# Reading the interface between a minibinder and TusB, substitution by substitution

The surface this binder covers on TusB from Vibrio is a helix with exposed hydrophobic side chains, the loop that follows it, and some neighboring polar and acidic residues. The binder, a 70-residue miniprotein, meets it with a helix and part of a sheet. All the structures and outcomes here reflect how a prediction model sees the interface, and none is a laboratory measurement.

Target: MLHIVQTAQALSEVSDAYQEGDQVLLVEDSVYVSHAQHPMFTILKPMDVSVLKEDALARGIFNRVSPSLCVVDFAGFVELTATHPTSLTWN

Starting binder: MKLHEIPYRVREKNRKLMKANAERIAGLFREALEDYSEERKIEPPSDIEKSVYMEEGDDHVTIYIEYVVN

The two are predicted to dock like this:
């Protein structure tokens, strides 16, 4: 399953629902969590997490995205949606 | 049959800027969908406007991406 996460506050619920083989895509304001010093950054560690480049750029934090996370553009967004039979959007 | 229906929200305080930004992003999704189809050697959507469409709300525009993978 693909988890599309729009807010940092949704990540605790995402983590509870996450199963092996799932992927997480951070979009909108949740991209702030991608910084290693963010209070919630450690919640990402057991999950396969990608960050939408366009949203990180729009917020001026692209240079601060942890190198441990994958970065995808809109083409990568489309590929993630095509790879998984189902997706959920969290906010 | 739909395989994917994925909402993406565009938010801006200025409604004119919100619509312009939503149109730009929808265009990028349409390009990405066409590129994905070409790379995977599958038939692209026959009507790209129906495969990537918008729904305007009060404080955001939602862009939906729908396509069938054969």

Each mutant is built on the best design so far and compared with it. Substitutions always refer to the binder.

## The binder's helix and first strand

We begin with Y36F. In the binder's helix, Y36 rests against V78, E79 and A82 of the target's helix. The mutant comes out ahead in the prediction and becomes the best design so far. F36 keeps the same neighbors, so the ring probably does the useful work, and the hydroxyl may only be a cost to bury. The gain comes even though binder H4 loses some contacts and binder R11 loses its salt bridge to target E28.

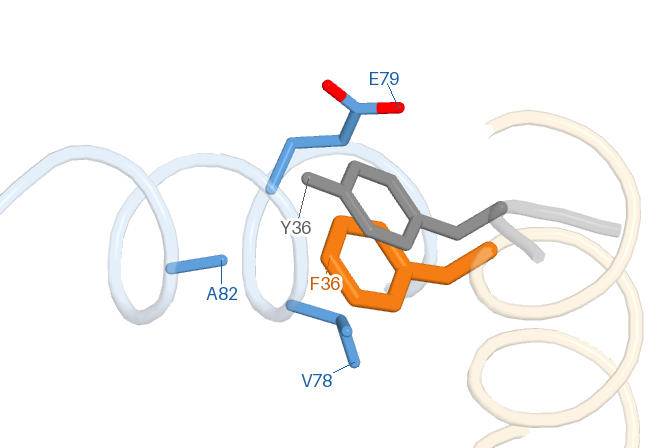
Y36F beside target V78, E79 and A82, with the old side chain in gray, the new one in orange and target residues in blue. In every panel, a dashed line is a polar contact in that particular model; only those that persist from model to model count as bonds in the text.

L28R changes a helix leucine that leans on target F74. Predicted affinity falls, and the leucine stays. The model cannot place this mutant with confidence, so there are no new contacts to read. A charged side chain is likely a poor substitute for a hydrocarbon against this exposed ring.

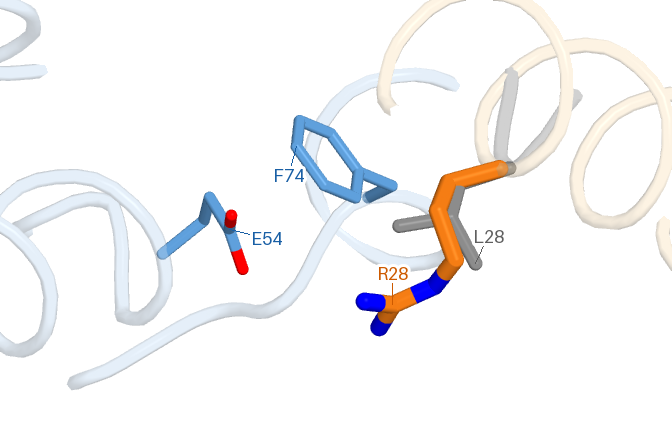
L28R with target E54 and F74.

Next is R9N, on the first strand. In the current design, R9 hydrogen bonds to target Q6 and engages target E28 through packing, a salt bridge and a backbone hydrogen bond. The mutant is a far poorer predicted binder, with no reliable binding mode. Asparagine can hydrogen bond, but it presumably lacks the reach and positive charge this polar patch calls for.

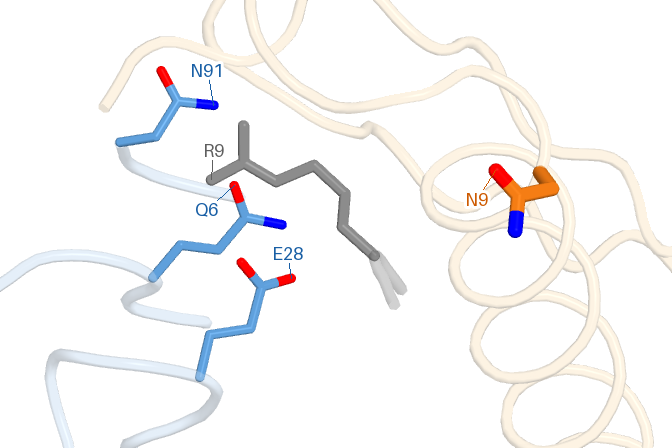
R9N laid onto the earlier design's pose, with target Q6, E28 and N91.

F29N replaces a helix phenylalanine that sits against target F74 and F77. It comes out far behind in the prediction, and its position on the target is uncertain. The likely trouble is that a small polar amide cannot fill a ring's place in an aromatic cluster.

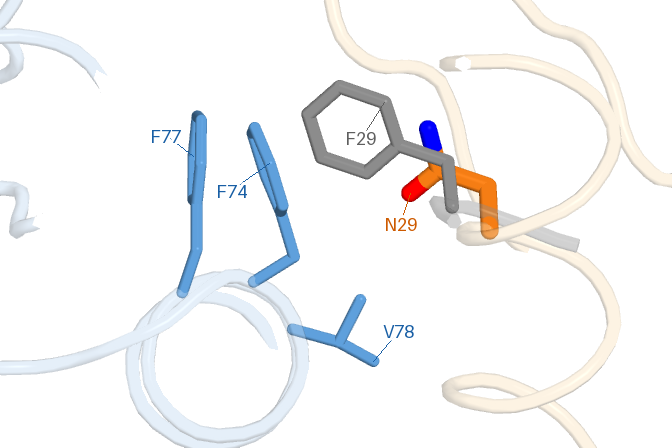
F29N laid onto the earlier design's pose, with target F74, F77 and V78.

P7T and A32V arrive together. P7, in the first strand, touches target T89, while A32, in the helix, touches target F74 and A75. Predicted affinity rises sharply, and both substitutions are carried forward. T7 has no lasting contact with the target. V32 keeps alanine's partners and adds target V78, which binder I6 and F29 now reach too, although R9 loses its backbone hydrogen bond. Valine may fill spare room, and removing proline may let the strand sit more naturally, but this pair cannot tell us which matters more.

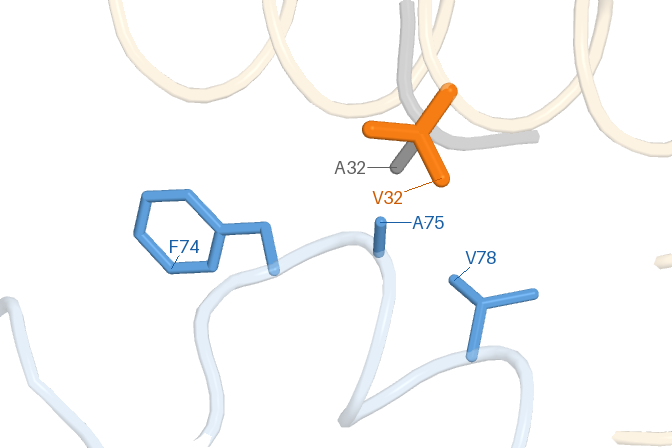
A32V with target F74, A75 and V78.

## The polar rim and the strand's contacts

R24I alters a helix arginine that forms a salt bridge with target E54. Predicted affinity is essentially unchanged, so R24 is kept. The isoleucine makes no consistent contact, which suggests the bridge contributes little. That is common for exposed ion pairs, since water competes for both partners.

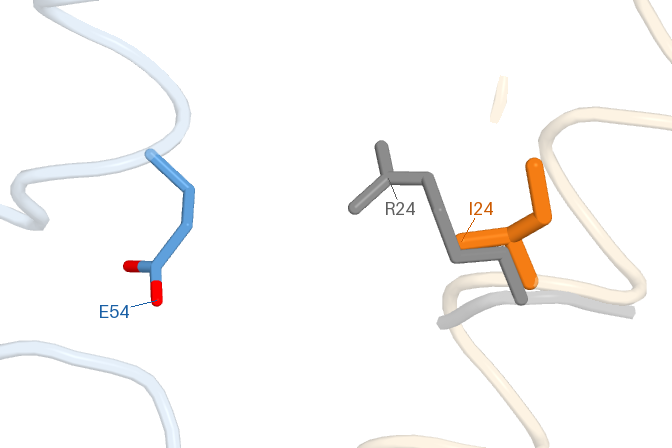
R24I with target E54.

The next mutant combines H4K and R11F. H4, on the first strand, hydrogen bonds to the backbone of target T81 and touches A82. R11, in a loop, has no stable contact at this stage. The modelled interface improves greatly, making this the best design so far.

K4 lies against target T81 and hydrogen bonds to the backbone of T81, H84 and P85. Carbonyls left exposed at the end of a helix are natural partners for a lysine's positive tip. F11 only grazes target E28. Elsewhere, binder R9 regains its backbone bond and packs against target Q6, binder V69 meets target A82, and binder Y8 leaves target L52. The contacts point toward the lysine, though the two substitutions are not separated here.

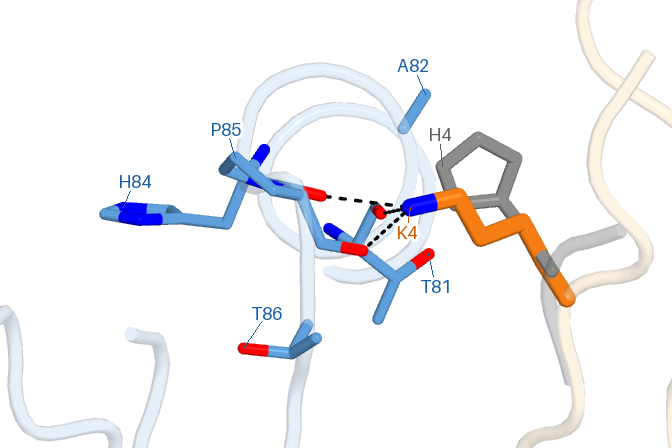
H4K with target T81, A82, H84, P85 and T86.

E39R and D47N change a helix residue and a loop residue, neither in regular contact with the target. The prediction puts this mutant about level with the best design so far, and neither is adopted. R39 forms a salt bridge with target E79, N47 finds no steady partner, and binder V69 loses target A82. An extra ion pair evidently need not mean a better design.

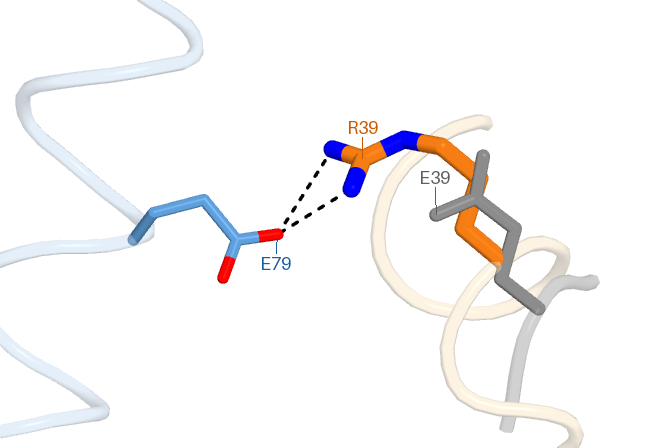
E39R with target E79.

Y8I takes a first-strand tyrosine that hydrogen bonds to target D55 and presses against D55 and F74. The substitution is expected to reduce affinity severely, and no trustworthy pose emerges. Isoleucine is hydrophobic and suits strands, but it has neither the ring nor the hydroxyl. Tyrosine probably fits because it can serve an aromatic neighbor and an acid at once.

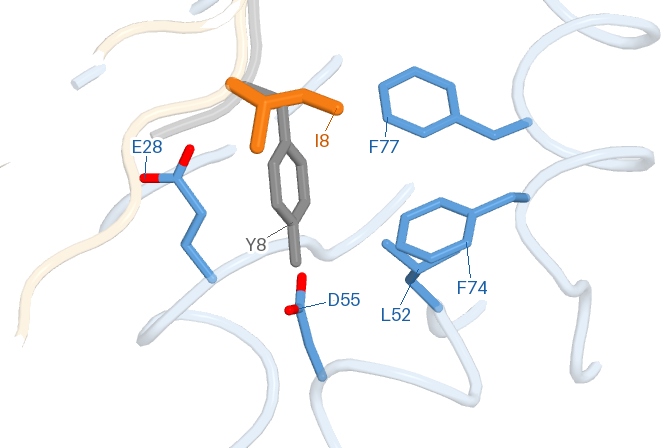
Y8I laid onto the earlier design's pose, with target E28, L52, D55, F74 and F77.

## Along the target's helix and the loop beyond

K4L is paired with I6S. K4 holds the target backbone at T81, H84 and P85, and I6, on the same strand, nestles against target F77, V78 and T81. Predicted affinity drops steeply, and the model settles on no dependable pose. Leucine's side chain cannot donate hydrogen bonds and serine offers little hydrophobic surface, so either could be responsible.

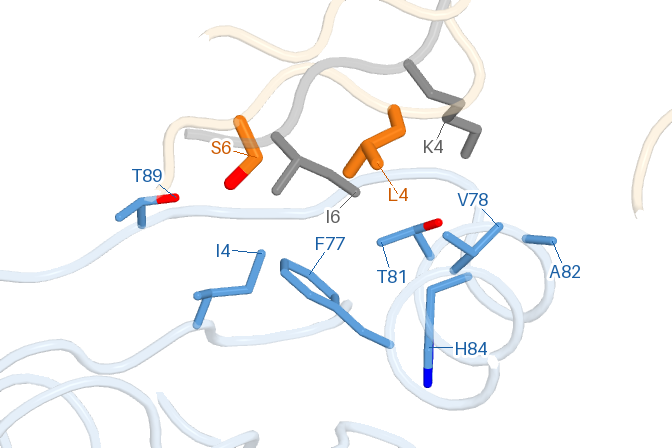
K4L and I6S with target I4, F77, V78, T81, A82, H84 and T89.

F36H returns to the helix ring, which now lies on target A75, V78 and E79. The modelled interface deteriorates badly. H36 hydrogen bonds to E79 but gives up the packing. Binder I6, R9 and V32 each lose some packing as well, while Y8 regains target L52. Taken with Y36F, this suggests the site prefers a nonpolar ring: phenylalanine leads both of the more polar rings tried.

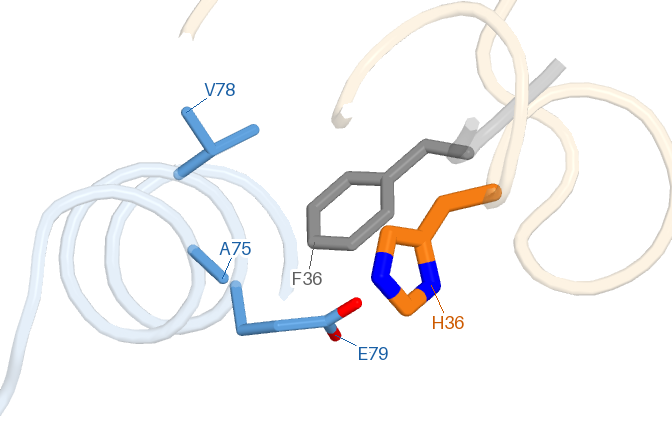
F36H with target A75, V78 and E79.

Another mutant puts K4L with I6K, again changing the lysine on the target's backbone and the isoleucine on target F77, V78 and T81. It trails far behind in the prediction and cannot be docked with any certainty. A lysine further along the strand apparently does not replace K4, and it would put a charge against hydrophobic residues. Again the blame cannot be divided.

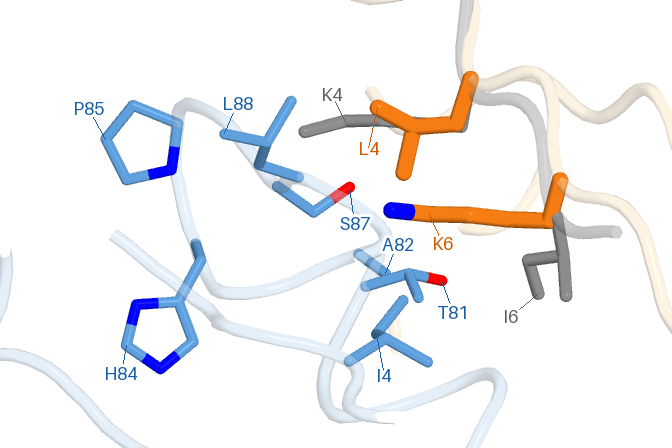
I6K and K4L laid onto the earlier design's pose, with target I4, T81, A82, H84, P85, S87 and L88.

I25M comes with K41E. I25, in the helix, contacts target F74, and K41, in a loop, forms a salt bridge with target E79. Together they are expected to reduce affinity substantially. M25 still touches F74, but E41 has no steady partner, and binder F29 loses target V78. Placing an acid near E79 is a plausible cause, though the more flexible methionine may contribute.

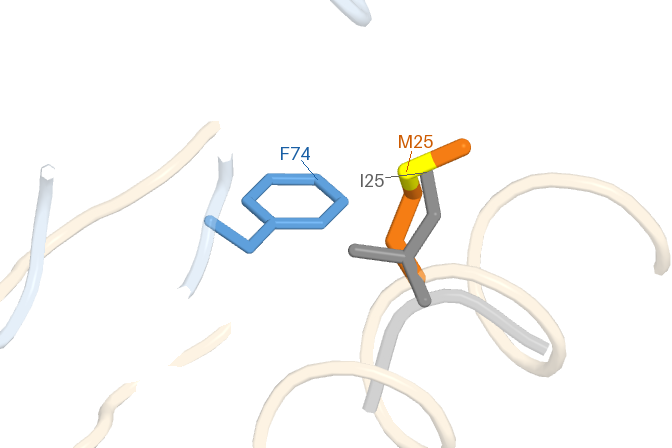
I25M with target F74.

R9S and F29M change the arginine on target Q6 and E28 and the ring on target F74, F77 and V78. The result is a much poorer predicted binder. S9 merely brushes E28, M29 retains only F74, and binder V32 loses F74. Both the polar patch and the hydrophobic cluster are thinned, in line with the earlier asparagine mutants, and either loss could account for the outcome.

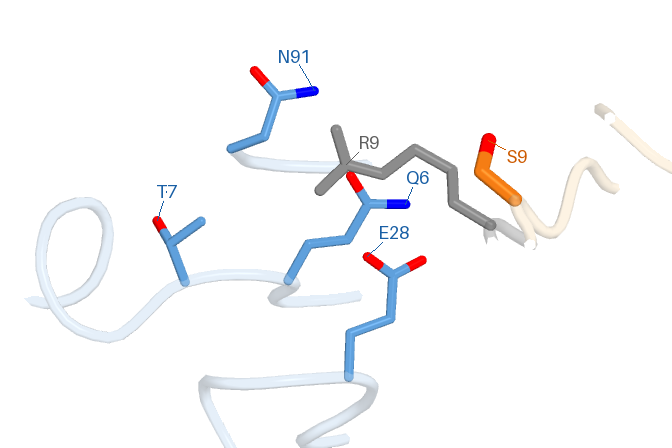
R9S with target Q6, T7, E28 and N91.

K4V changes only the lysine that bonds to the target backbone at T81, H84 and P85. Predicted affinity falls, and K4 remains. V4 still touches T81 but makes no hydrogen bonds, and binder V69 loses target A82. Binder K2 moves in to bond with the backbone of target T81, A82 and H84, which may cushion the loss. This single substitution supports the idea that K4 earns its place through its polar tip.

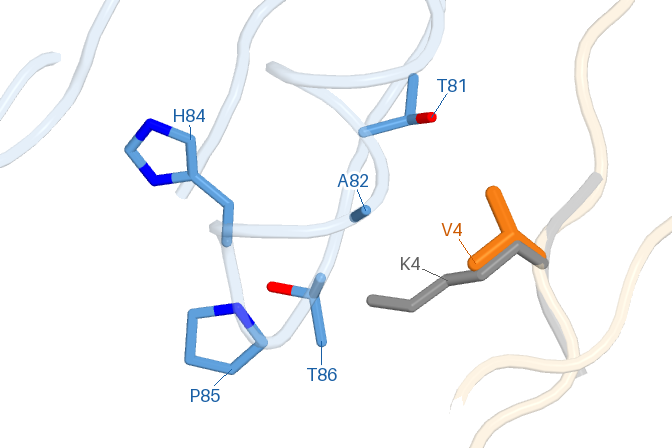
K4V with target T81, A82, H84, P85 and T86.

K4L with K41H replaces both the backbone-binding lysine and the one paired with target E79. This mutant lands far behind in the prediction. The binder shifts: L4 meets target S87, binder L3 and E5 form backbone-to-backbone hydrogen bonds with S87, and E5 touches target L88. Meanwhile H41 has no lasting contact, binder I6 loses target V78, and R9 loses target Q6. The new strand pairing seems not to repay what is lost, though neither substitution can be singled out.

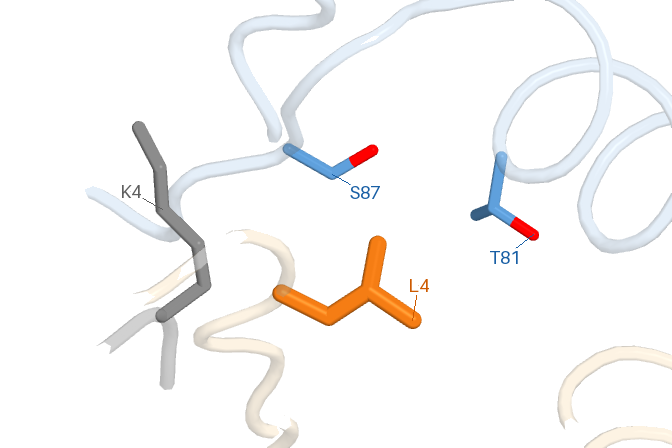
K4L with target T81 and S87, the old binder laid onto the new pose.

## The whole interface

The best design overall is the one produced by H4K and R11F, which also carries Y36F, P7T and A32V. It is a far better predicted binder than the start, and its interface is modelled with confidence.

Final binder: MKLKEITYRVFEKNRKLMKANAERIAGLFREVLEDFSEERKIEPPSDIEKSVYMEEGDDHVTIYIEYVVN

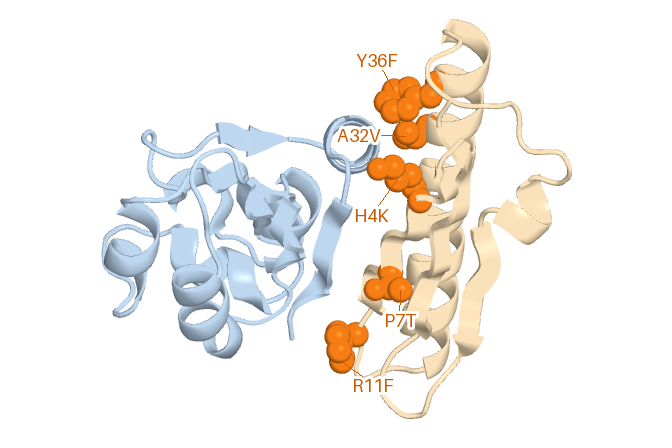
The final complex, with the target in pale blue, the binder in pale orange and side chains that differ from the start as orange spheres.

The predictions favor hydrophobic cover over target F74, A75, F77 and V78. The binder supplies it with aliphatic I6, I25, L28 and V32 and the nonpolar rings of F29 and F36. Binder Y67 and V69 extend the cover to target A82, though neither is varied here.

Around that core, the predictions favor specific polar partners: a tyrosine at binder position 8 for target D55, an arginine at 9 for target Q6 and E28, and a lysine at 4 for the backbone where the target's helix ends. A lysine at 41 facing target E79 also looks worth keeping, although it is only ever changed alongside another residue.

They disfavor polar or charged side chains in the hydrophobic patch, shorter ones at positions 8 and 9, and purely hydrophobic ones at 4. Salt bridges from positions 24 and 39 make little predicted difference, and a new hydrogen bond at 36 does not make up for lost packing.